# Side-chain substitutions in a nanobody modelled against a Streptomyces acyl carrier protein

Target, acyl carrier protein: MNDITREITEFLSAALRSEVGPDDDYFELGLADSLFALELVTFVEGRFSLIVEVEDLDLESFRTANRITRFVQRKTGSPEYIENR

Starting nanobody (VHH): QVQLQESGGGLVAAGGSLRLSCAASGNNSKFATMGWYRQAPGKERELVASINIFGITNYADSVKGRFTISRDNAKNTVYLAMASLKPEDTAVYYCAASRRLLPPSLALREEAWSYWGQGTQVTVSS

Predicted starting complex, target first:
Amino acid sequence: MNDITREITEFLSAALRSEVGPDDDYFELGLADSLFALELVTFVEGRFSLIVEVEDLDLESFRTANRITRFVQRKTGSPEYIENR
Amino acid sequence: QVQLQESGGGLVAAGGSLRLSCAASGNNSKFATMGWYRQAPGKERELVASINIFGITNYADSVKGRFTISRDNAKNTVYLAMASLKPEDTAVYYCAASRRLLPPSLALREEAWSYWGQGTQVTVSS
């Protein structure tokens, strides 16, 4: 598990008071609400020094820690995608 | 270019009601956070209320229970229903918008809002 994913799962688990793994859909599990979505976006912006704009507020991008990690990597220009074009 | 246009201001007696509207137009006129500021003569501009795309609202203490913010995302419009108006509510009311989600601490900062309307005067007579 890379460092970005670890930090996100730790945040989710602490904030939701439940163990949240990298592929757990914590919205579908009923663990999160719209207020939590604001807290999550604020955490991601602050921790990873990025800007989440309205077009970025796609439900699929934030459903799991792994998806949030991909969002962070895309927005920060992280070096390596797996070469699969 | 984005334009924000307020309407619904005017003169109203104390205890009365008004409903402000702010329509966003132009390219990229979808916003994650919209809000209302006001500025009374001789005072600094202050946040009145904000609402985000998820429907989470925040209000200044001075207006809680009297004002209600709402939004119509299909029309790119934010509203401020103002009831039980007092003379101290007299101000120019400004619509503001951001393409970012603004938590309450950021919504209090004028520089966090990228788009502003021209303002509409609300005058509450005693």

The site was a largely helical surface of the target, where hydrophobic Leu35, Ala37, Leu38, Val41, Val54 and Leu57 lay alongside polar Ser34, Glu45 and Glu55. The starting binder contacted it through all three complementarity-determining regions (CDRs). Residues are numbered sequentially along each chain, not by an antibody scheme.

All structures and binding changes described here were computed by a prediction model, not measured. Each variant was made from, and compared with, the running best.

## Ala32Gly and Arg100Thr

Glycine in place of Ala32 (CDR1), with threonine in place of Arg100 (CDR3), was predicted to be deleterious. Ala32 had rested against target Val54, while Arg100 had formed a salt bridge with target Glu45 and lain against Ile51. The variant could not be placed reliably. Loss of either the methyl group or the charge may have contributed, and the starting design remained the running best.

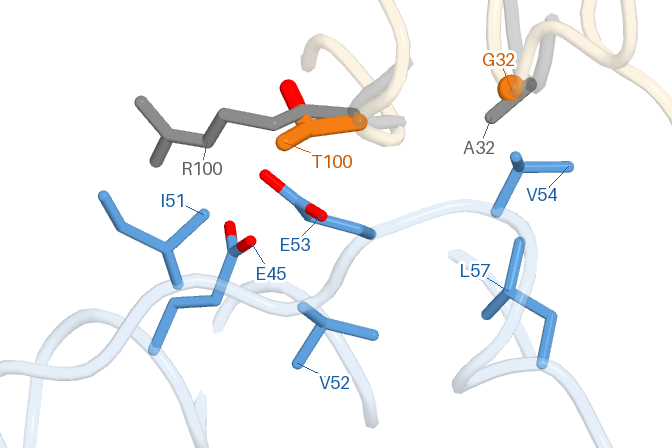
Arg100Thr and Ala32Gly overlaid on the earlier pose, with old side chains gray, new ones orange and target residues, including Glu45, Ile51 and Val54, blue. Throughout, dashed lines are the polar contacts of just the one model drawn; the text follows the consensus of the predictions, so the two can differ.

## Ile53Tyr, Ile56Phe and Arg100Tyr

Tyrosine in place of Ile53 and phenylalanine in place of Ile56 (both CDR2), with tyrosine in place of Arg100, were together predicted to be deleterious. Ile53 had grazed target Val54 and Leu57, and Ile56 had packed against target Ser34, Leu35 and Leu38. No dependable pose emerged, perhaps because the rings crowded these surfaces or because the salt bridge was forfeited. The variant was discarded.

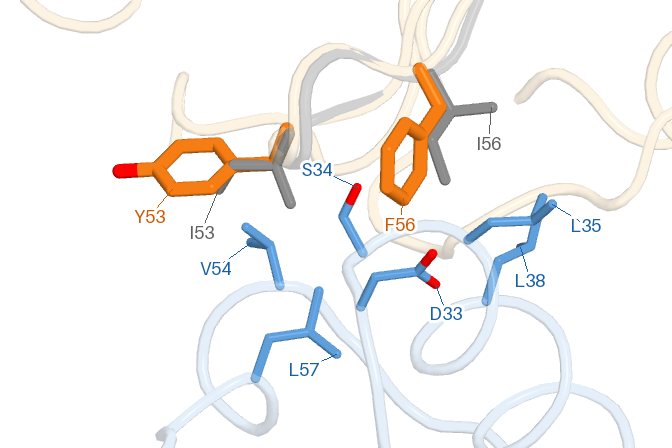
Ile56Phe and Ile53Tyr overlaid on the earlier pose near target Ser34, Leu35, Leu38, Val54 and Leu57.

## Arg99Asn

Asparagine in place of Arg99 (CDR3) was predicted to be deleterious. The arginine had packed against target Val54, shared a backbone-to-backbone hydrogen bond with it, and paired with target Glu55. Short, uncharged asparagine cannot form that salt bridge, which may explain why the variant's placement was uncertain. Arg99 was retained.

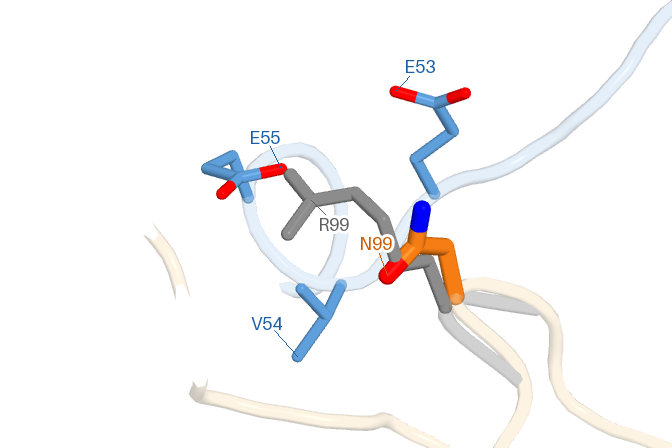
Arg99Asn overlaid on the earlier pose beside target Glu53, Val54 and Glu55.

## Ile56Val, Arg99Phe and Pro103Tyr

Combining valine in place of Ile56, phenylalanine in place of Arg99 and tyrosine in place of Pro103 (CDR3) was predicted to be deleterious, and left no trustworthy pose. Valine offered less surface to target Leu35 and Leu38, phenylalanine could not pair with target Glu55, and tyrosine added bulk where proline had only brushed target Leu38 and Thr42. These effects could not be separated, and none of the substitutions was kept.

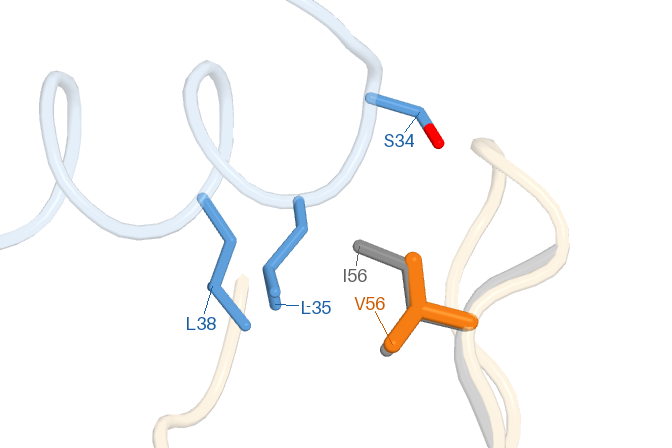
Ile56Val overlaid on the earlier pose near target Ser34, Leu35 and Leu38.

## Phe54Trp

Tryptophan in place of Phe54 (CDR2) was predicted to be beneficial, and this variant became the running best. Phenylalanine had contacted target Ser34 and Ala37. Tryptophan packed against target Phe27, Ala37, Leu57, Leu59 and Phe62, and hydrogen-bonded to the Leu57 backbone. The indole probably suited this hydrophobic pocket because it combines a broad nonpolar face with an NH donor that phenylalanine lacks.

The pose also shifted. Binder Ile53 settled against target Leu57, Ile56 reached target Asp33, and Asn58 hydrogen-bonded to target Ser34. In exchange, target Val54 lost its packing with binder Ala32 and its backbone hydrogen bond with Arg99, and binder Arg100 left target Ile51.

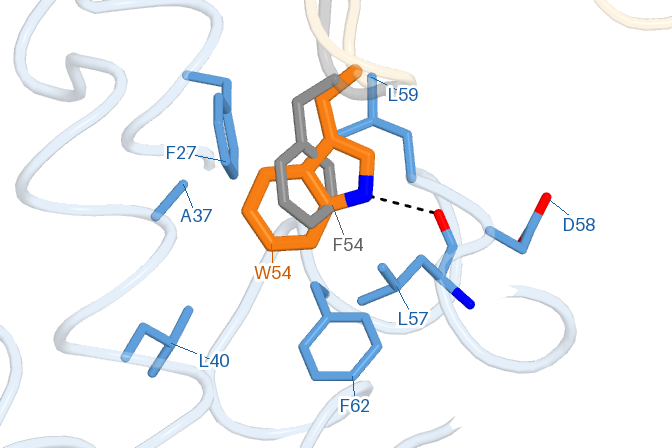
Phe54Trp, with the old binder overlaid on the new pose, among target Phe27, Ala37, Leu57, Leu59 and Phe62.

## Ile53Val, Trp54His and Leu101Tyr

Valine in place of Ile53, histidine in place of Trp54 and tyrosine in place of Leu101 (CDR3) were jointly predicted to be strongly deleterious. Ile53 had covered target Leu57, Trp54 had occupied the pocket, and Leu101 had lain against target Ala37, Val41 and Leu57. Smaller or more polar groups plausibly undermined this hydrophobic cluster. The variant lacked a reliable pose and was dropped.

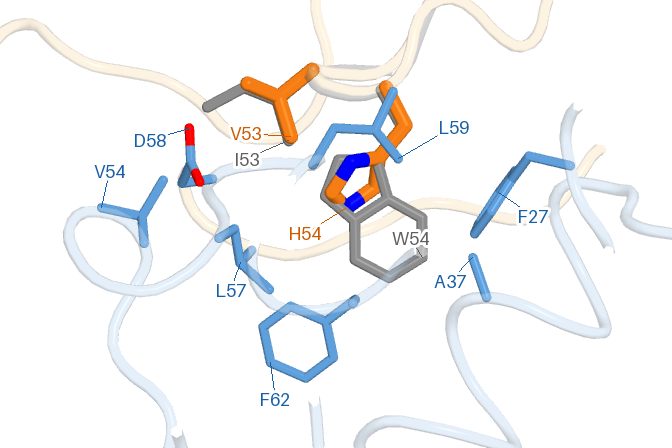
Trp54His and Ile53Val overlaid on the earlier pose near target Phe27, Ala37, Leu57 and Phe62.

## Pro103Ala and Pro104Phe

Alanine in place of Pro103, with phenylalanine in place of Pro104 (CDR3), was predicted to be beneficial, and both were carried forward. Pro103 had packed against target Leu35 and Leu38, whereas alanine kept only Leu35. Pro104 had skimmed target Ser34 and Leu35, whereas Phe104 made a backbone hydrogen bond to Ser34. Binder Ile56 also gained contact with target Ala32. Replacing proline frees a backbone NH and relaxes the loop, which may have allowed the new bond, although neither substitution was tested alone.

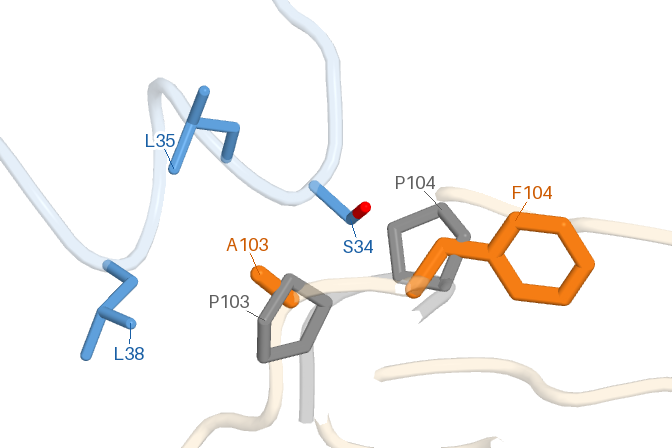
Pro103Ala and Pro104Phe beside target Ser34, Leu35 and Leu38.

## Lys30Val and Arg100Asp

Valine in place of Lys30 (CDR1) and aspartate in place of Arg100 were predicted to be a strongly deleterious pair, and were not adopted. Lys30 had only grazed target Val54 and Glu55, and Arg100 no longer held a stable contact, so contacts did little to explain the failure to find a convincing pose. Both changes made the binder more negative, possibly a liability against this acidic target.

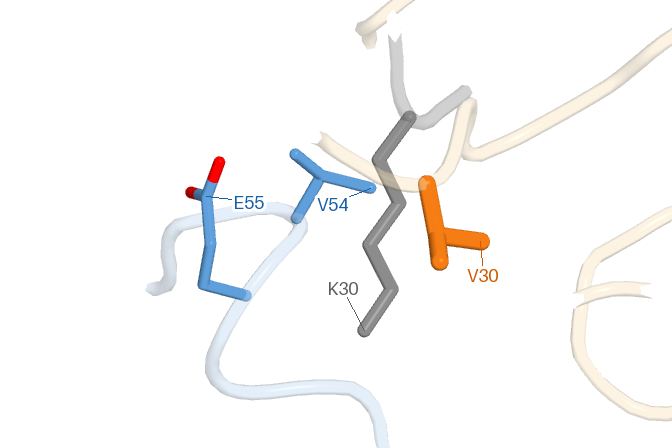
Lys30Val overlaid on the earlier pose near target Val54 and Glu55.

## Gly55Glu, Arg100Phe and Ser114Gln

Glutamate in place of Gly55 (CDR2), phenylalanine in place of Arg100 and glutamine in place of Ser114 (CDR3) were together predicted to be beneficial, giving a new running best. None of these positions contacted the target persistently before or after, leaving the gain unexplained. This variant also made the binder more negative, so net charge alone was an unlikely explanation for the preceding result.

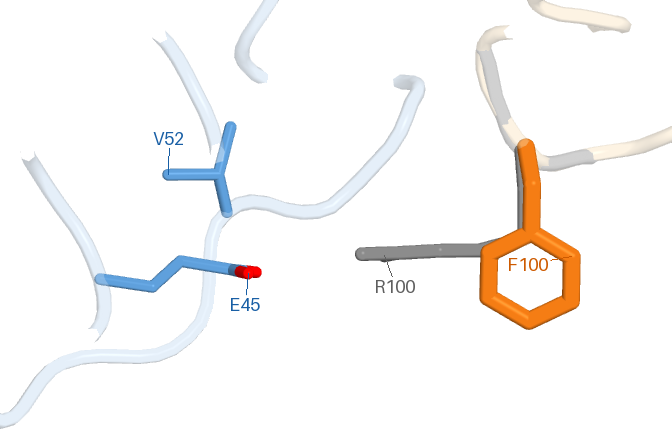
Arg100Phe near target Glu45 and Val52.

## Glu110Ala

Alanine in place of Glu110 (CDR3) was predicted to be essentially neutral. Neither side chain made a lasting contact with the target, consistent with a position outside the interface. The running best kept its glutamate.

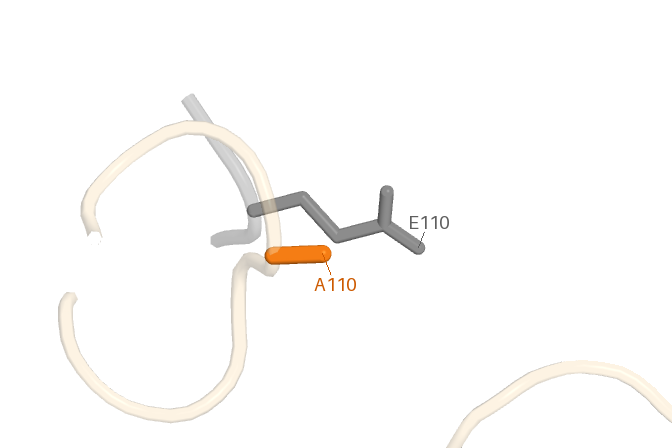
Glu110Ala, with no target residue near enough to be drawn.

## Lys30Tyr, Ile56Trp and Asn58Leu

Introducing tyrosine in place of Lys30, tryptophan in place of Ile56 and leucine in place of Asn58 (CDR2) was predicted to be highly deleterious. Lys30 had been marginal, but Ile56 had fitted against the target loop at Ala32, Asp33 and Ser34, and Asn58 had hydrogen-bonded to Ser34. Tryptophan may have been too bulky there, and a leucine side chain cannot form hydrogen bonds. The variant had no credible pose and was set aside.

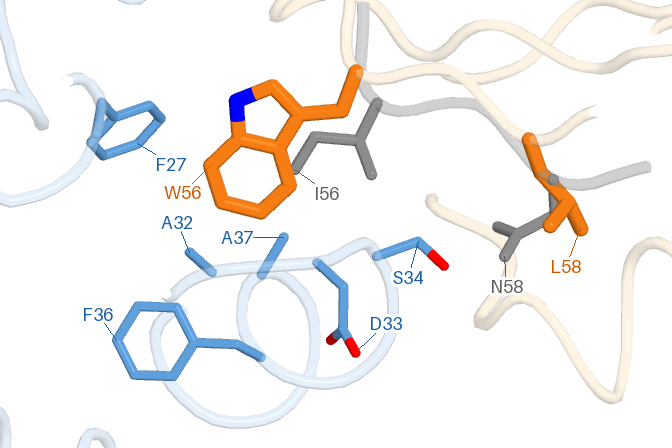
Ile56Trp and Asn58Leu near target Ala32, Asp33 and Ser34.

## Phe31Val, Ile53Tyr and Trp54Ile

Valine in place of Phe31 (CDR1), tyrosine in place of Ile53 and isoleucine in place of Trp54 were collectively predicted to be strongly deleterious, with no well-defined pose. Phe31 had brushed target Val54, Ile53 had covered target Leu57, and Trp54 now also reached target Leu40 in its pocket. Isoleucine lacks the indole's breadth and donor, a plausible but unisolated cause. The running best stood.

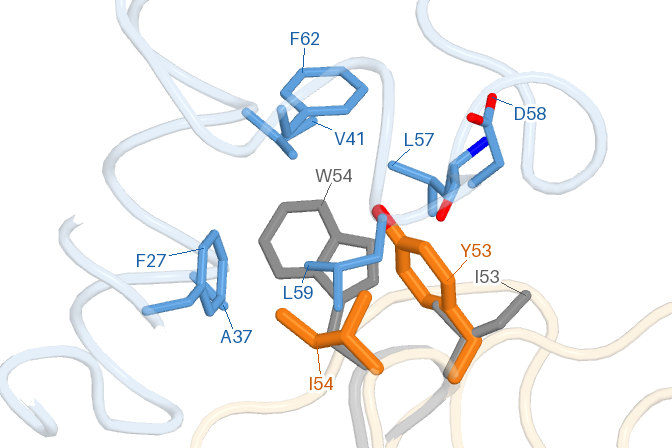
Trp54Ile and Ile53Tyr overlaid on the earlier pose near target Phe27, Ala37, Leu57 and Phe62.

## Trp54Tyr and Ala103Pro

Tyrosine in place of Trp54, with proline in place of Ala103, was predicted to be strongly deleterious and was rejected. The variant could not be positioned with confidence. Although aromatic, tyrosine is narrower than tryptophan and carries its donor elsewhere, so it may have missed the target Leu57 backbone. Restoring proline could also have constrained the loop beside target Leu35.

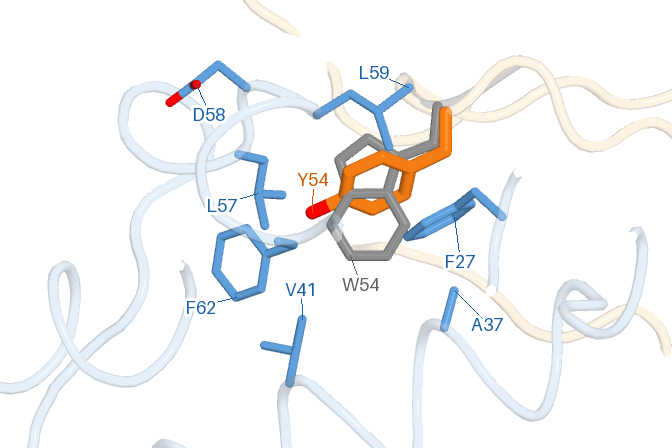
Trp54Tyr overlaid on the earlier pose among target Phe27, Ala37, Leu57, Leu59 and Phe62.

## Phe31Tyr

Tyrosine in place of Phe31 was predicted to be deleterious, so phenylalanine stayed. Both rings made only glancing contact with target Val54, and the contacts did not reveal why an added hydroxyl mattered.

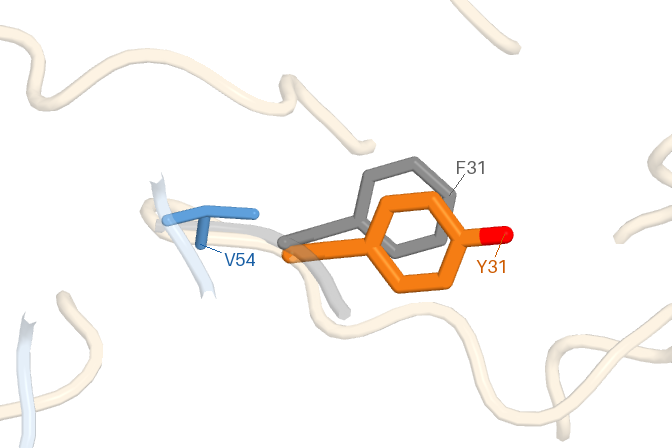
Phe31Tyr beside target Val54.

## Phe31Ile

Isoleucine in place of Phe31 was predicted to be strongly deleterious and was likewise not kept. The light contact with target Val54 persisted, but binder Arg99 lost its salt bridge to target Glu55. Taken with the tyrosine result, this suggested that an unmodified phenyl ring helped to support the binding loops.

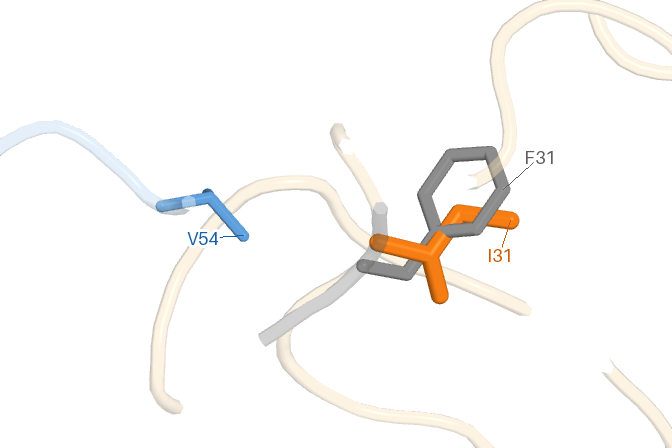
Phe31Ile beside target Val54.

## Asn28Lys and Ile53Leu

Lysine in place of Asn28 (CDR1), with leucine in place of Ile53, was predicted to be strongly deleterious, and neither was retained. Position 28 had no stable target contact in either form. Ile53 had packed against target Leu57, whereas leucine merely grazed target Val54. Side-chain branching may therefore have mattered, although an indirect effect of lysine was not excluded.

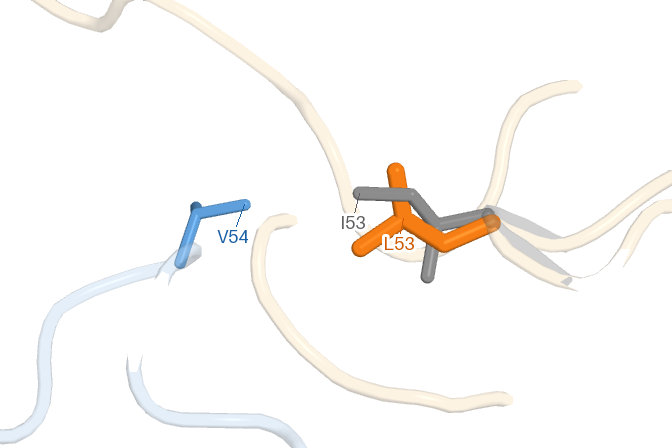
Ile53Leu near target Val54, with the old binder overlaid on the new pose.

## Final design and target preferences

The best design overall carried Trp54, Glu55, Phe100, Ala103, Phe104 and Gln114. Its interface was modelled with confidence, and it was predicted to bind far better than the starting nanobody.

Final sequence: QVQLQESGGGLVAAGGSLRLSCAASGNNSKFATMGWYRQAPGKERELVASINIWEITNYADSVKGRFTISRDNAKNTVYLAMASLKPEDTAVYYCAASRFLLAFSLALREEAWQYWGQGTQVTVSS

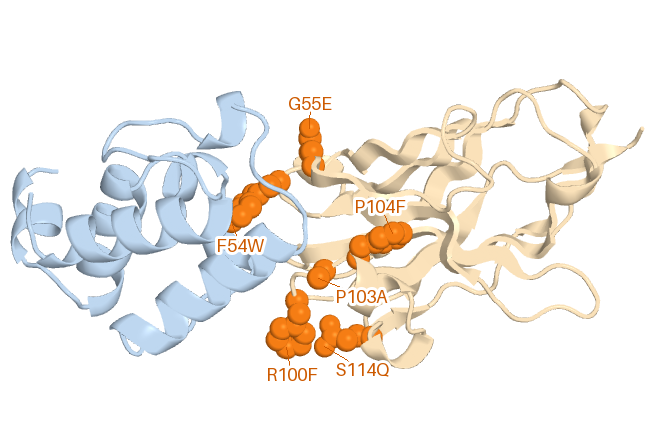
The whole final complex, with the target pale blue, the binder pale orange and side chains that differ from the start as orange spheres.

The predictions favored a large aromatic hydrogen-bond donor, binder Trp54, packed among target Phe27, Ala37, Leu40, Leu59 and Phe62 and bonded to the Leu57 backbone. Aliphatic side chains surrounded it: binder Ile53 on target Leu57, Leu101 on target Ala37, Val41 and Leu57, Ile56 on the target's Ala32–Ser34 loop, and Ala103 on target Leu35. Target Ser34 was served by hydrogen bonds from binder Asn58 and, through a backbone bond, Phe104, while target Glu55 was matched by the long, cationic Arg99.

The predictions disfavored replacing binder Phe31 with tyrosine or isoleucine, despite its slight contact, and replacing Arg99 with asparagine. Variants with smaller residues at binder position 54, aromatic rings at 53 or 56, or proline restored at 103 also fared poorly, although each carried other substitutions too.